The surface that this nanobody covers on its target, a C2 domain-containing protein from flowering plants (Mesangiospermae), is made of beta strands and adjoining loops, including both ends of the chain. It mixes aliphatic side chains with polar and charged ones.

Target sequence: MENLLGLLRIHVHRGVNLAVRDVRSSDPYVVIKMGKQKLKTRVVKKNINPEWNEDLTLSVADPSLPIKIFVFDKDTFSLDDKMGDAEFEIGSFLEALKMRLEGLPNGTIISRVQPNRQNCLAEESCIIWTDGKAVQNMVLRLRNVESGEVELQLQWIDIPGSRGL

Starting nanobody sequence: QVQLVESGGGLVQPGGSLRLSCAASGFPLSGYGFIWVRQAPGKGPEWIAYIDGGGQIIRDDSTKGRFTISRDNAKNTLYLQMTSLKPEDTALYYCARLSDTTGKVDYRGPGTQVTVSS

The two are predicted to dock like this:
Amino acid sequence: MENLLGLLRIHVHRGVNLAVRDVRSSDPYVVIKMGKQKLKTRVVKKNINPEWNEDLTLSVADPSLPIKIFVFDKDTFSLDDKMGDAEFEIGSFLEALKMRLEGLPNGTIISRVQPNRQNCLAEESCIIWTDGKAVQNMVLRLRNVESGEVELQLQWIDIPGSRGL
Amino acid sequence: QVQLVESGGGLVQPGGSLRLSCAASGFPLSGYGFIWVRQAPGKGPEWIAYIDGGGQIIRDDSTKGRFTISRDNAKNTLYLQMTSLKPEDTALYYCARLSDTTGKVDYRGPGTQVTVSS
């Protein structure tokens, strides 16, 4: 597809205080969707504070599409239980990347995205300049569930021959 | 010294197949992202396929699944399997490493020429 803007690397760091679905625990994994793309992490067994530390990479042609996050409990003998969901948009992140802020010290905060009623942020999400690139850290509060947050980091990958930012 | 050296190009008839190799030296292939790119004379670069350090593959739809990227970490070599070749696939093909800190190309090879002609 000649319309590729670039690649979005999503580091799925961990879940925090996820819902219990199997006796005293859960076997959680994360599904990430954008348009027709669907990616999954591995399953972390018997842990409601799982550390996946896994990169999932999306191709991005239409940056206005929301990225949807679903957390499931893996079940051997039945359908996997839902453990909540969230979504986010990448517009602010991509705008920061376009600023081309070479020379800034590592740790410089380019932008702060605040939680509000319309987004799933559990806390302020910073877009930070480090090592010649912008990254965005996010804590997402899961919906449709009694508890749980997921921590992510966004990175961008430039692809030669794509449209680019 | 970091080096990427492509091989396996050449003249092939339409409908044919080639496997391109990209031999890496000076660093372990594992843990890095890589991309195959092609460029025909007088045209801009055209990306083909990406593989990340964990083995996830993203392909450009324009080749309609005819081209497949892979890696062999034991041989420190990246591959591009090309099938059902067409004259419009004629180009210089090169591999490139993506920086794990910036996400931009930091090293590329000199390329290997693929010519598809009857």

Residues are numbered sequentially along each chain, without an antibody numbering scheme. The target's strands present Leu7, Arg9, Thr57 and Ile157, while its loops present Leu4, Ile159 and Pro160. The nanobody meets them with its framework and its three complementarity-determining regions (CDRs). Each round makes one or two replacements in the best design so far and is compared with that design. Every structure and outcome reflects how a predictive model sees the interface, and none comes from a laboratory measurement.

## Round 1: position 50

The first replacement is tyrosine 50 to arginine, in CDR2. The tyrosine lies against target Leu7 and hydrogen-bonds to target Arg9. Predicted affinity is lower, so the starting design stays. The variant cannot be placed reliably, plausibly because it trades a well-seated ring for a positive charge beside Arg9.

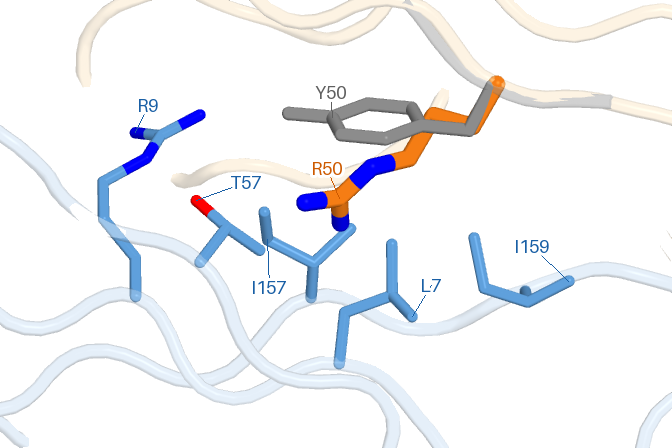
Tyrosine 50 (gray) to arginine (orange), laid onto the earlier pose, with target residues including Leu7 and Arg9 in blue. The close-ups each come from a single predicted structure, whose polar contacts are dashed; a bond that most other predictions lack is treated as absent in the text.

## Round 2: position 56

Glutamine 56 to phenylalanine alters a CDR2 residue that touches target Thr57 and hydrogen-bonds to its backbone. The variant has lower predicted affinity and is set aside. Its binding geometry is uncertain, but a phenyl ring cannot make glutamine's hydrogen bonds, which may explain the loss.

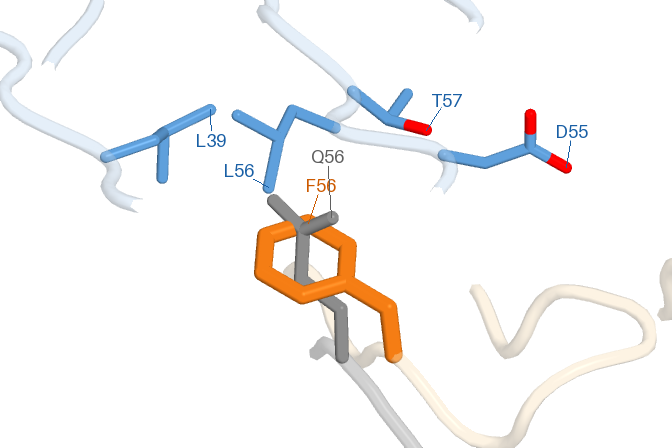
Glutamine 56 to phenylalanine, near target Leu39, Asp55 and Thr57.

## Round 3: position 103

In CDR3, glycine 103 to serine changes a residue whose backbone hydrogen-bonds to that of target Asp158. Predicted affinity is higher, and this becomes the best design so far. Ser103 bonds instead to target Arg9 and Gln155, while binder Asp60 loses its hydrogen bond to the backbone of target Met1. The gain probably comes from giving these polar target side chains a hydroxyl partner.

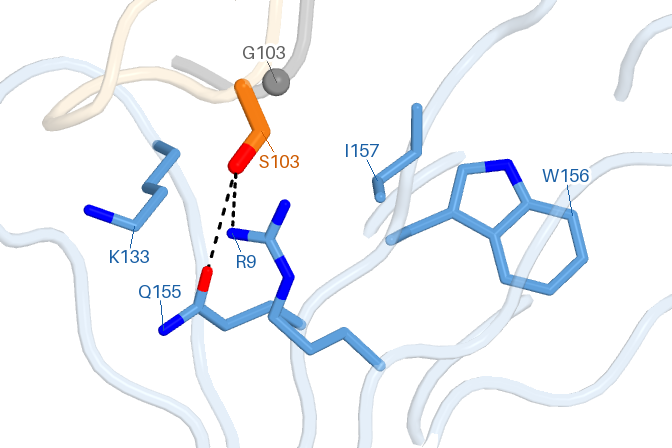
Glycine 103 to serine, with target Arg9, Gln155 and Ile157.

## Round 4: positions 56 and 58

Two CDR2 replacements come together, glutamine 56 to arginine and isoleucine 58 to valine. The glutamine now touches target Leu39 as well as Thr57, and the isoleucine rests on target Leu7 and Thr57. With far lower predicted affinity, the pair is dropped. No dependable complex emerges, and the effect of the added charge cannot be separated from that of the shortened side chain.

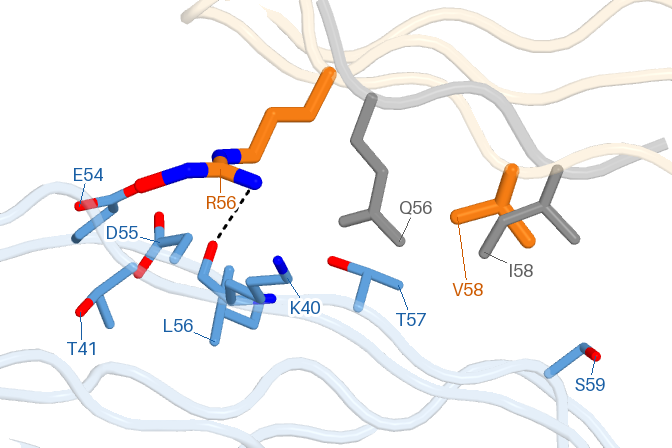
Glutamine 56 to arginine and isoleucine 58 to valine, near target Asp55, Thr57 and Ser59.

## Round 5: position 98

Leucine 98 to tryptophan enlarges a CDR3 side chain that contacts target Ile157. Predicted affinity is much lower, and leucine remains. The new contacts are unresolved, though the rigid indole may be too large for the space.

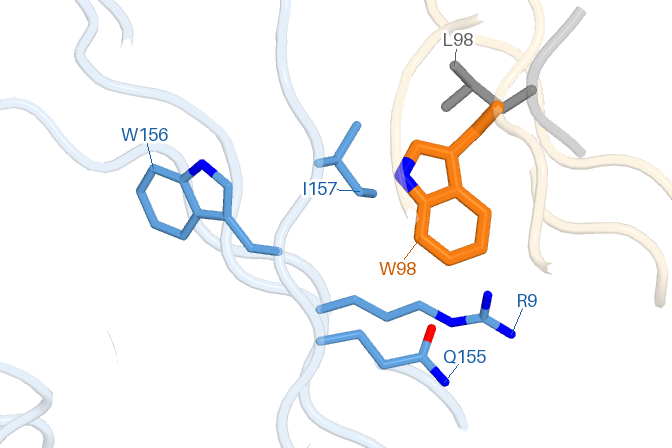
Leucine 98 to tryptophan, with target Gln155, Trp156 and Ile157.

## Round 6: position 104

The next replacement, lysine 104 to arginine, concerns a CDR3 residue that forms a salt bridge with target Glu102. Predicted affinity is essentially unchanged, so lysine is retained. Arginine makes the same bridge, suggesting that either positive group serves.

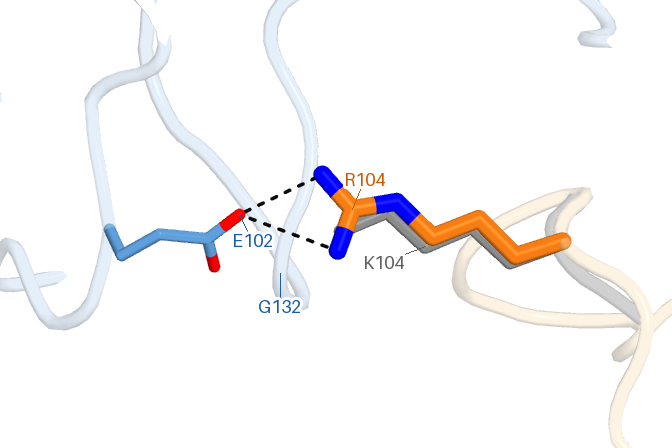
Lysine 104 to arginine, beside target Glu102 and Gly132.

## Round 7: position 102

Threonine 102 to alanine trims a CDR3 side chain that sits against Gly132 in a target loop. The result is lower predicted affinity, and threonine stays. Although the variant's placement is uncertain, alanine may be too short to fit closely against the backbone that glycine leaves exposed.

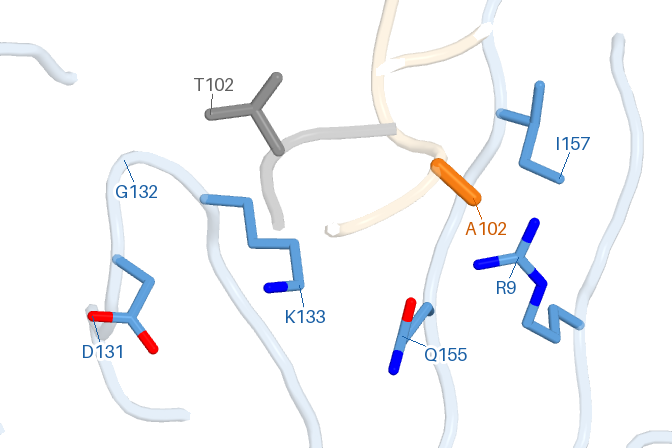
Threonine 102 to alanine, overlaid on the earlier pose near target Asp131, Gly132 and Lys133.

## Round 8: position 98

Leucine 98 to threonine puts a smaller, polar residue where leucine meets target Ile157. Predicted affinity is far lower, and the replacement is discarded. The model settles on no clear arrangement; threonine probably lacks the reach and nonpolar surface that this contact needs.

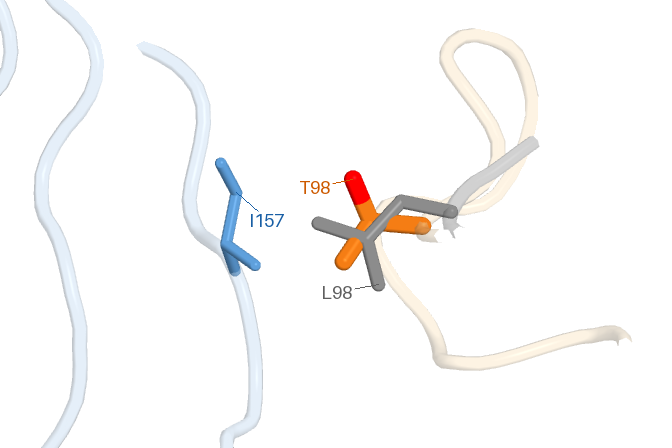
Leucine 98 to threonine, beside target Ile157.

## Round 9: position 102

Threonine 102 to glutamate makes the neighbor of target Gly132 longer and negatively charged. Much lower predicted affinity leaves threonine in place. There is no trustworthy geometry to inspect, but crowding of the loop or repulsion from target Asp131 could add to the cost of losing threonine's fit.

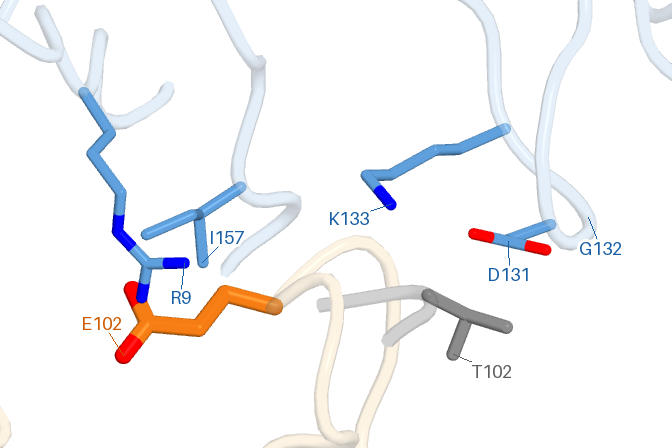
Threonine 102 to glutamate, overlaid on the earlier pose near target Asp131, Gly132 and Lys133.

## Round 10: position 98

Leucine 98 to isoleucine moves the branch point of the side chain facing target Ile157. Predicted affinity holds about level, and leucine is carried forward. Isoleucine keeps the Ile157 contact. Elsewhere, binder Ile35 and Thr101 gain contacts with target Pro160 and Asp131, respectively, and binder Ser103 loses its bond to target Arg9. Taken with tryptophan and threonine, this suggests a need for a medium-sized aliphatic residue.

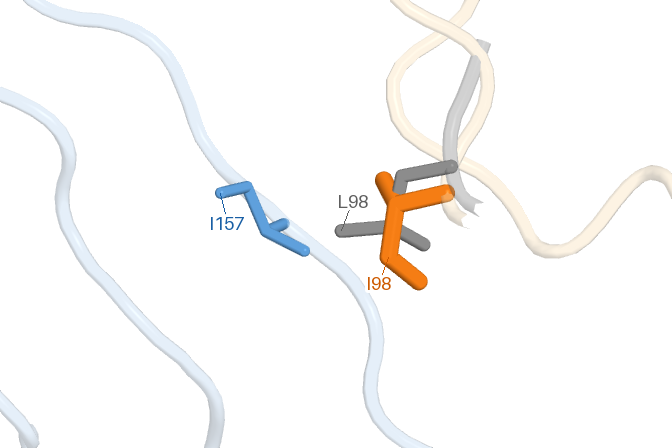
Leucine 98 to isoleucine, beside target Ile157.

## Round 11: position 35

In CDR1, isoleucine 35 to tryptophan replaces a residue that leans on target Ile159. The variant is far lower in predicted affinity and is not kept. Its contacts cannot be assigned with confidence, but the bulky ring may crowd the target's C-terminal loop.

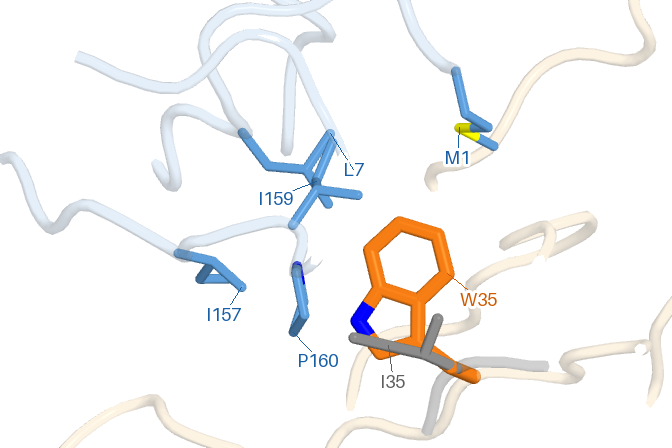
Isoleucine 35 to tryptophan, with target Ile157, Ile159 and Pro160.

## Round 12: positions 58 and 98

This round combines isoleucine 58 to leucine with leucine 98 to methionine. The first position contacts target Leu7 and Thr57, the second target Ile157. Predicted affinity comes out lower, so neither is adopted. The complex is poorly defined. Since both replacements are hydrophobic, shape seems to matter at one or both sites.

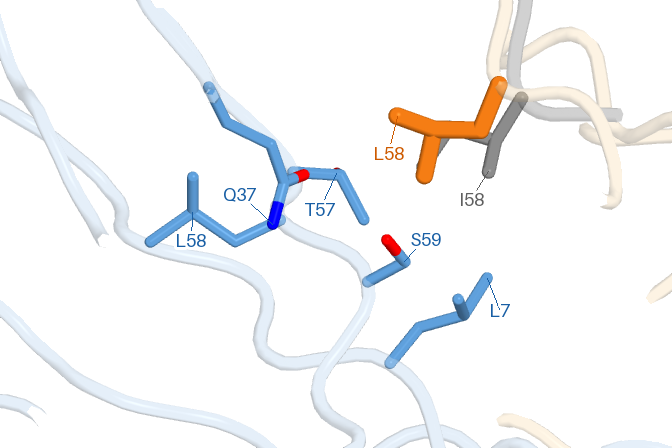
Isoleucine 58 to leucine, near target Leu7, Thr57 and Ser59.

## Round 13: positions 53 and 103

Glycine 53 to arginine, in CDR2, accompanies serine 103 to asparagine. The glycine has no consistent target contact, while the serine hydrogen-bonds to target Arg9 and Gln155. Predicted affinity is far higher, making this the best design so far.

Arg53 forms a salt bridge with target Asp55 and lies against target Arg9 despite their like charges. Binder Asp52 gains a salt bridge with Arg9, though it also comes near Asp55. Asn103 keeps both of serine's hydrogen-bond partners and adds contact with target Ile157. An acid and a base on the binder thus face a base and an acid on the target, which may offset the repulsions. Either replacement, or both, could account for the gain.

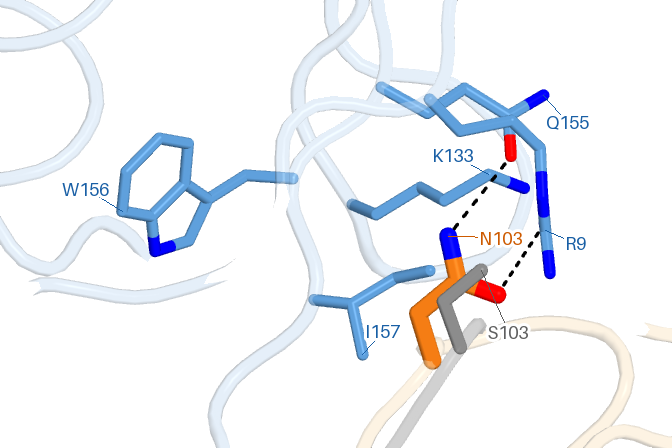
Serine 103 to asparagine, with target Arg9, Gln155 and Ile157.

## Round 14: position 101

Threonine 101 to tryptophan changes a CDR3 residue that touches target Asp131 and hydrogen-bonds through its backbone to target Lys133. Predicted affinity is much lower, and threonine is retained. Tryptophan still touches Asp131, but the backbone bond disappears, and binder Asp52 loses both its salt bridge with target Arg9 and a hydrogen bond to target Thr57. Accommodating the ring may shift the binder enough to disturb CDR2.

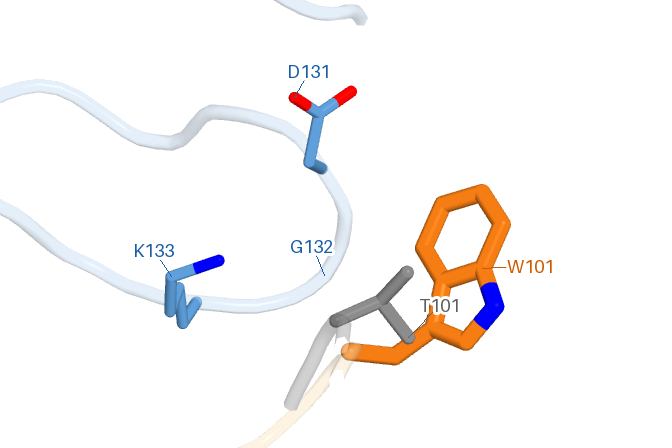
Threonine 101 to tryptophan, beside target Asp131, Gly132 and Lys133.

## Round 15: position 28

Proline 28 to threonine affects a CDR1 residue with no persistent target contact. Predicted affinity is about the same, and proline stays. Threonine also finds no lasting partner, which probably explains the indifference.

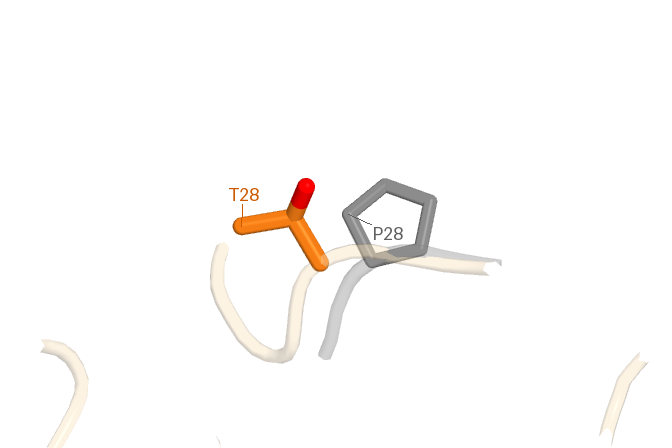
Proline 28 to threonine, with no target residue close enough to be drawn.

## Round 16: position 105

Valine 105 to phenylalanine enlarges a CDR3 side chain that only grazes target Pro160. The variant shows higher predicted affinity and is kept. The ring lies against target Ile157, Ile159 and Pro160. Binder Asn103 gains contact with target Lys133, while binder Ile35 loses contact with Pro160. Phenylalanine probably fills hydrophobic space that valine leaves open.

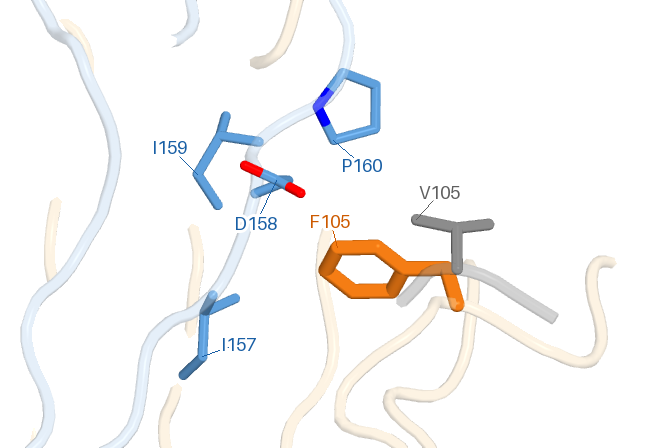
Valine 105 to phenylalanine, with target Ile157, Ile159 and Pro160.

## What the predictions favor

The best design overall is that of round 16, with far higher predicted affinity than the start and a confidently modelled interface. Its net replacements are glycine 53 to arginine, glycine 103 to asparagine and valine 105 to phenylalanine.

Final nanobody sequence: QVQLVESGGGLVQPGGSLRLSCAASGFPLSGYGFIWVRQAPGKGPEWIAYIDRGGQIIRDDSTKGRFTISRDNAKNTLYLQMTSLKPEDTALYYCARLSDTTNKFDYRGPGTQVTVSS

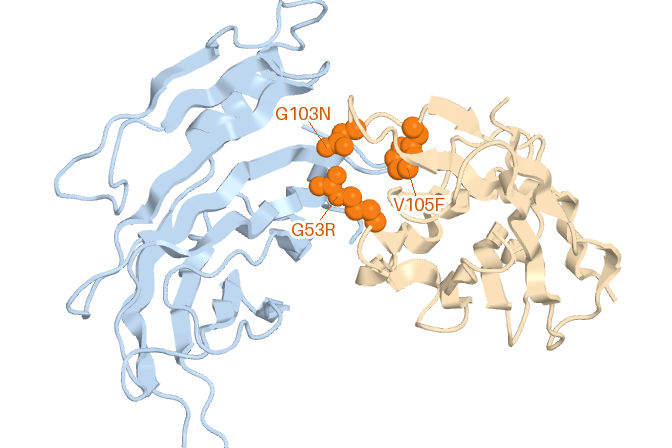
The final complex, with the target pale blue, the binder pale orange and side chains that differ from the start as orange spheres.

The predictions favor close hydrophobic cover of target Leu4, Leu7, Ile157, Ile159 and Pro160, supplied by binder Ile35, Val37, Trp47, Tyr50, Ile58, Leu98 and Phe105. An aromatic ring suits position 105, where the original contact is slight. Position 98 does best with leucine or isoleucine.

Around this patch, they favor matched polar groups. Binder Asp52 and Arg53 complement target Arg9 and Asp55, although Arg53 is never tested alone. Binder Gln56 bonds to the backbone of target Thr57, and a small polar residue at position 103 reaches target Gln155. Threonines at 101 and 102 fit the target loop around Gly132, and either lysine or arginine at 104 pairs with target Glu102.

The binder replacements to avoid, by these predictions, are tryptophan at 35, 98 or 101, arginine at 50, phenylalanine at 56, threonine at 98, and alanine or glutamate at 102. The modelled target rewards side chains that reach unused surface while leaving existing close contacts intact.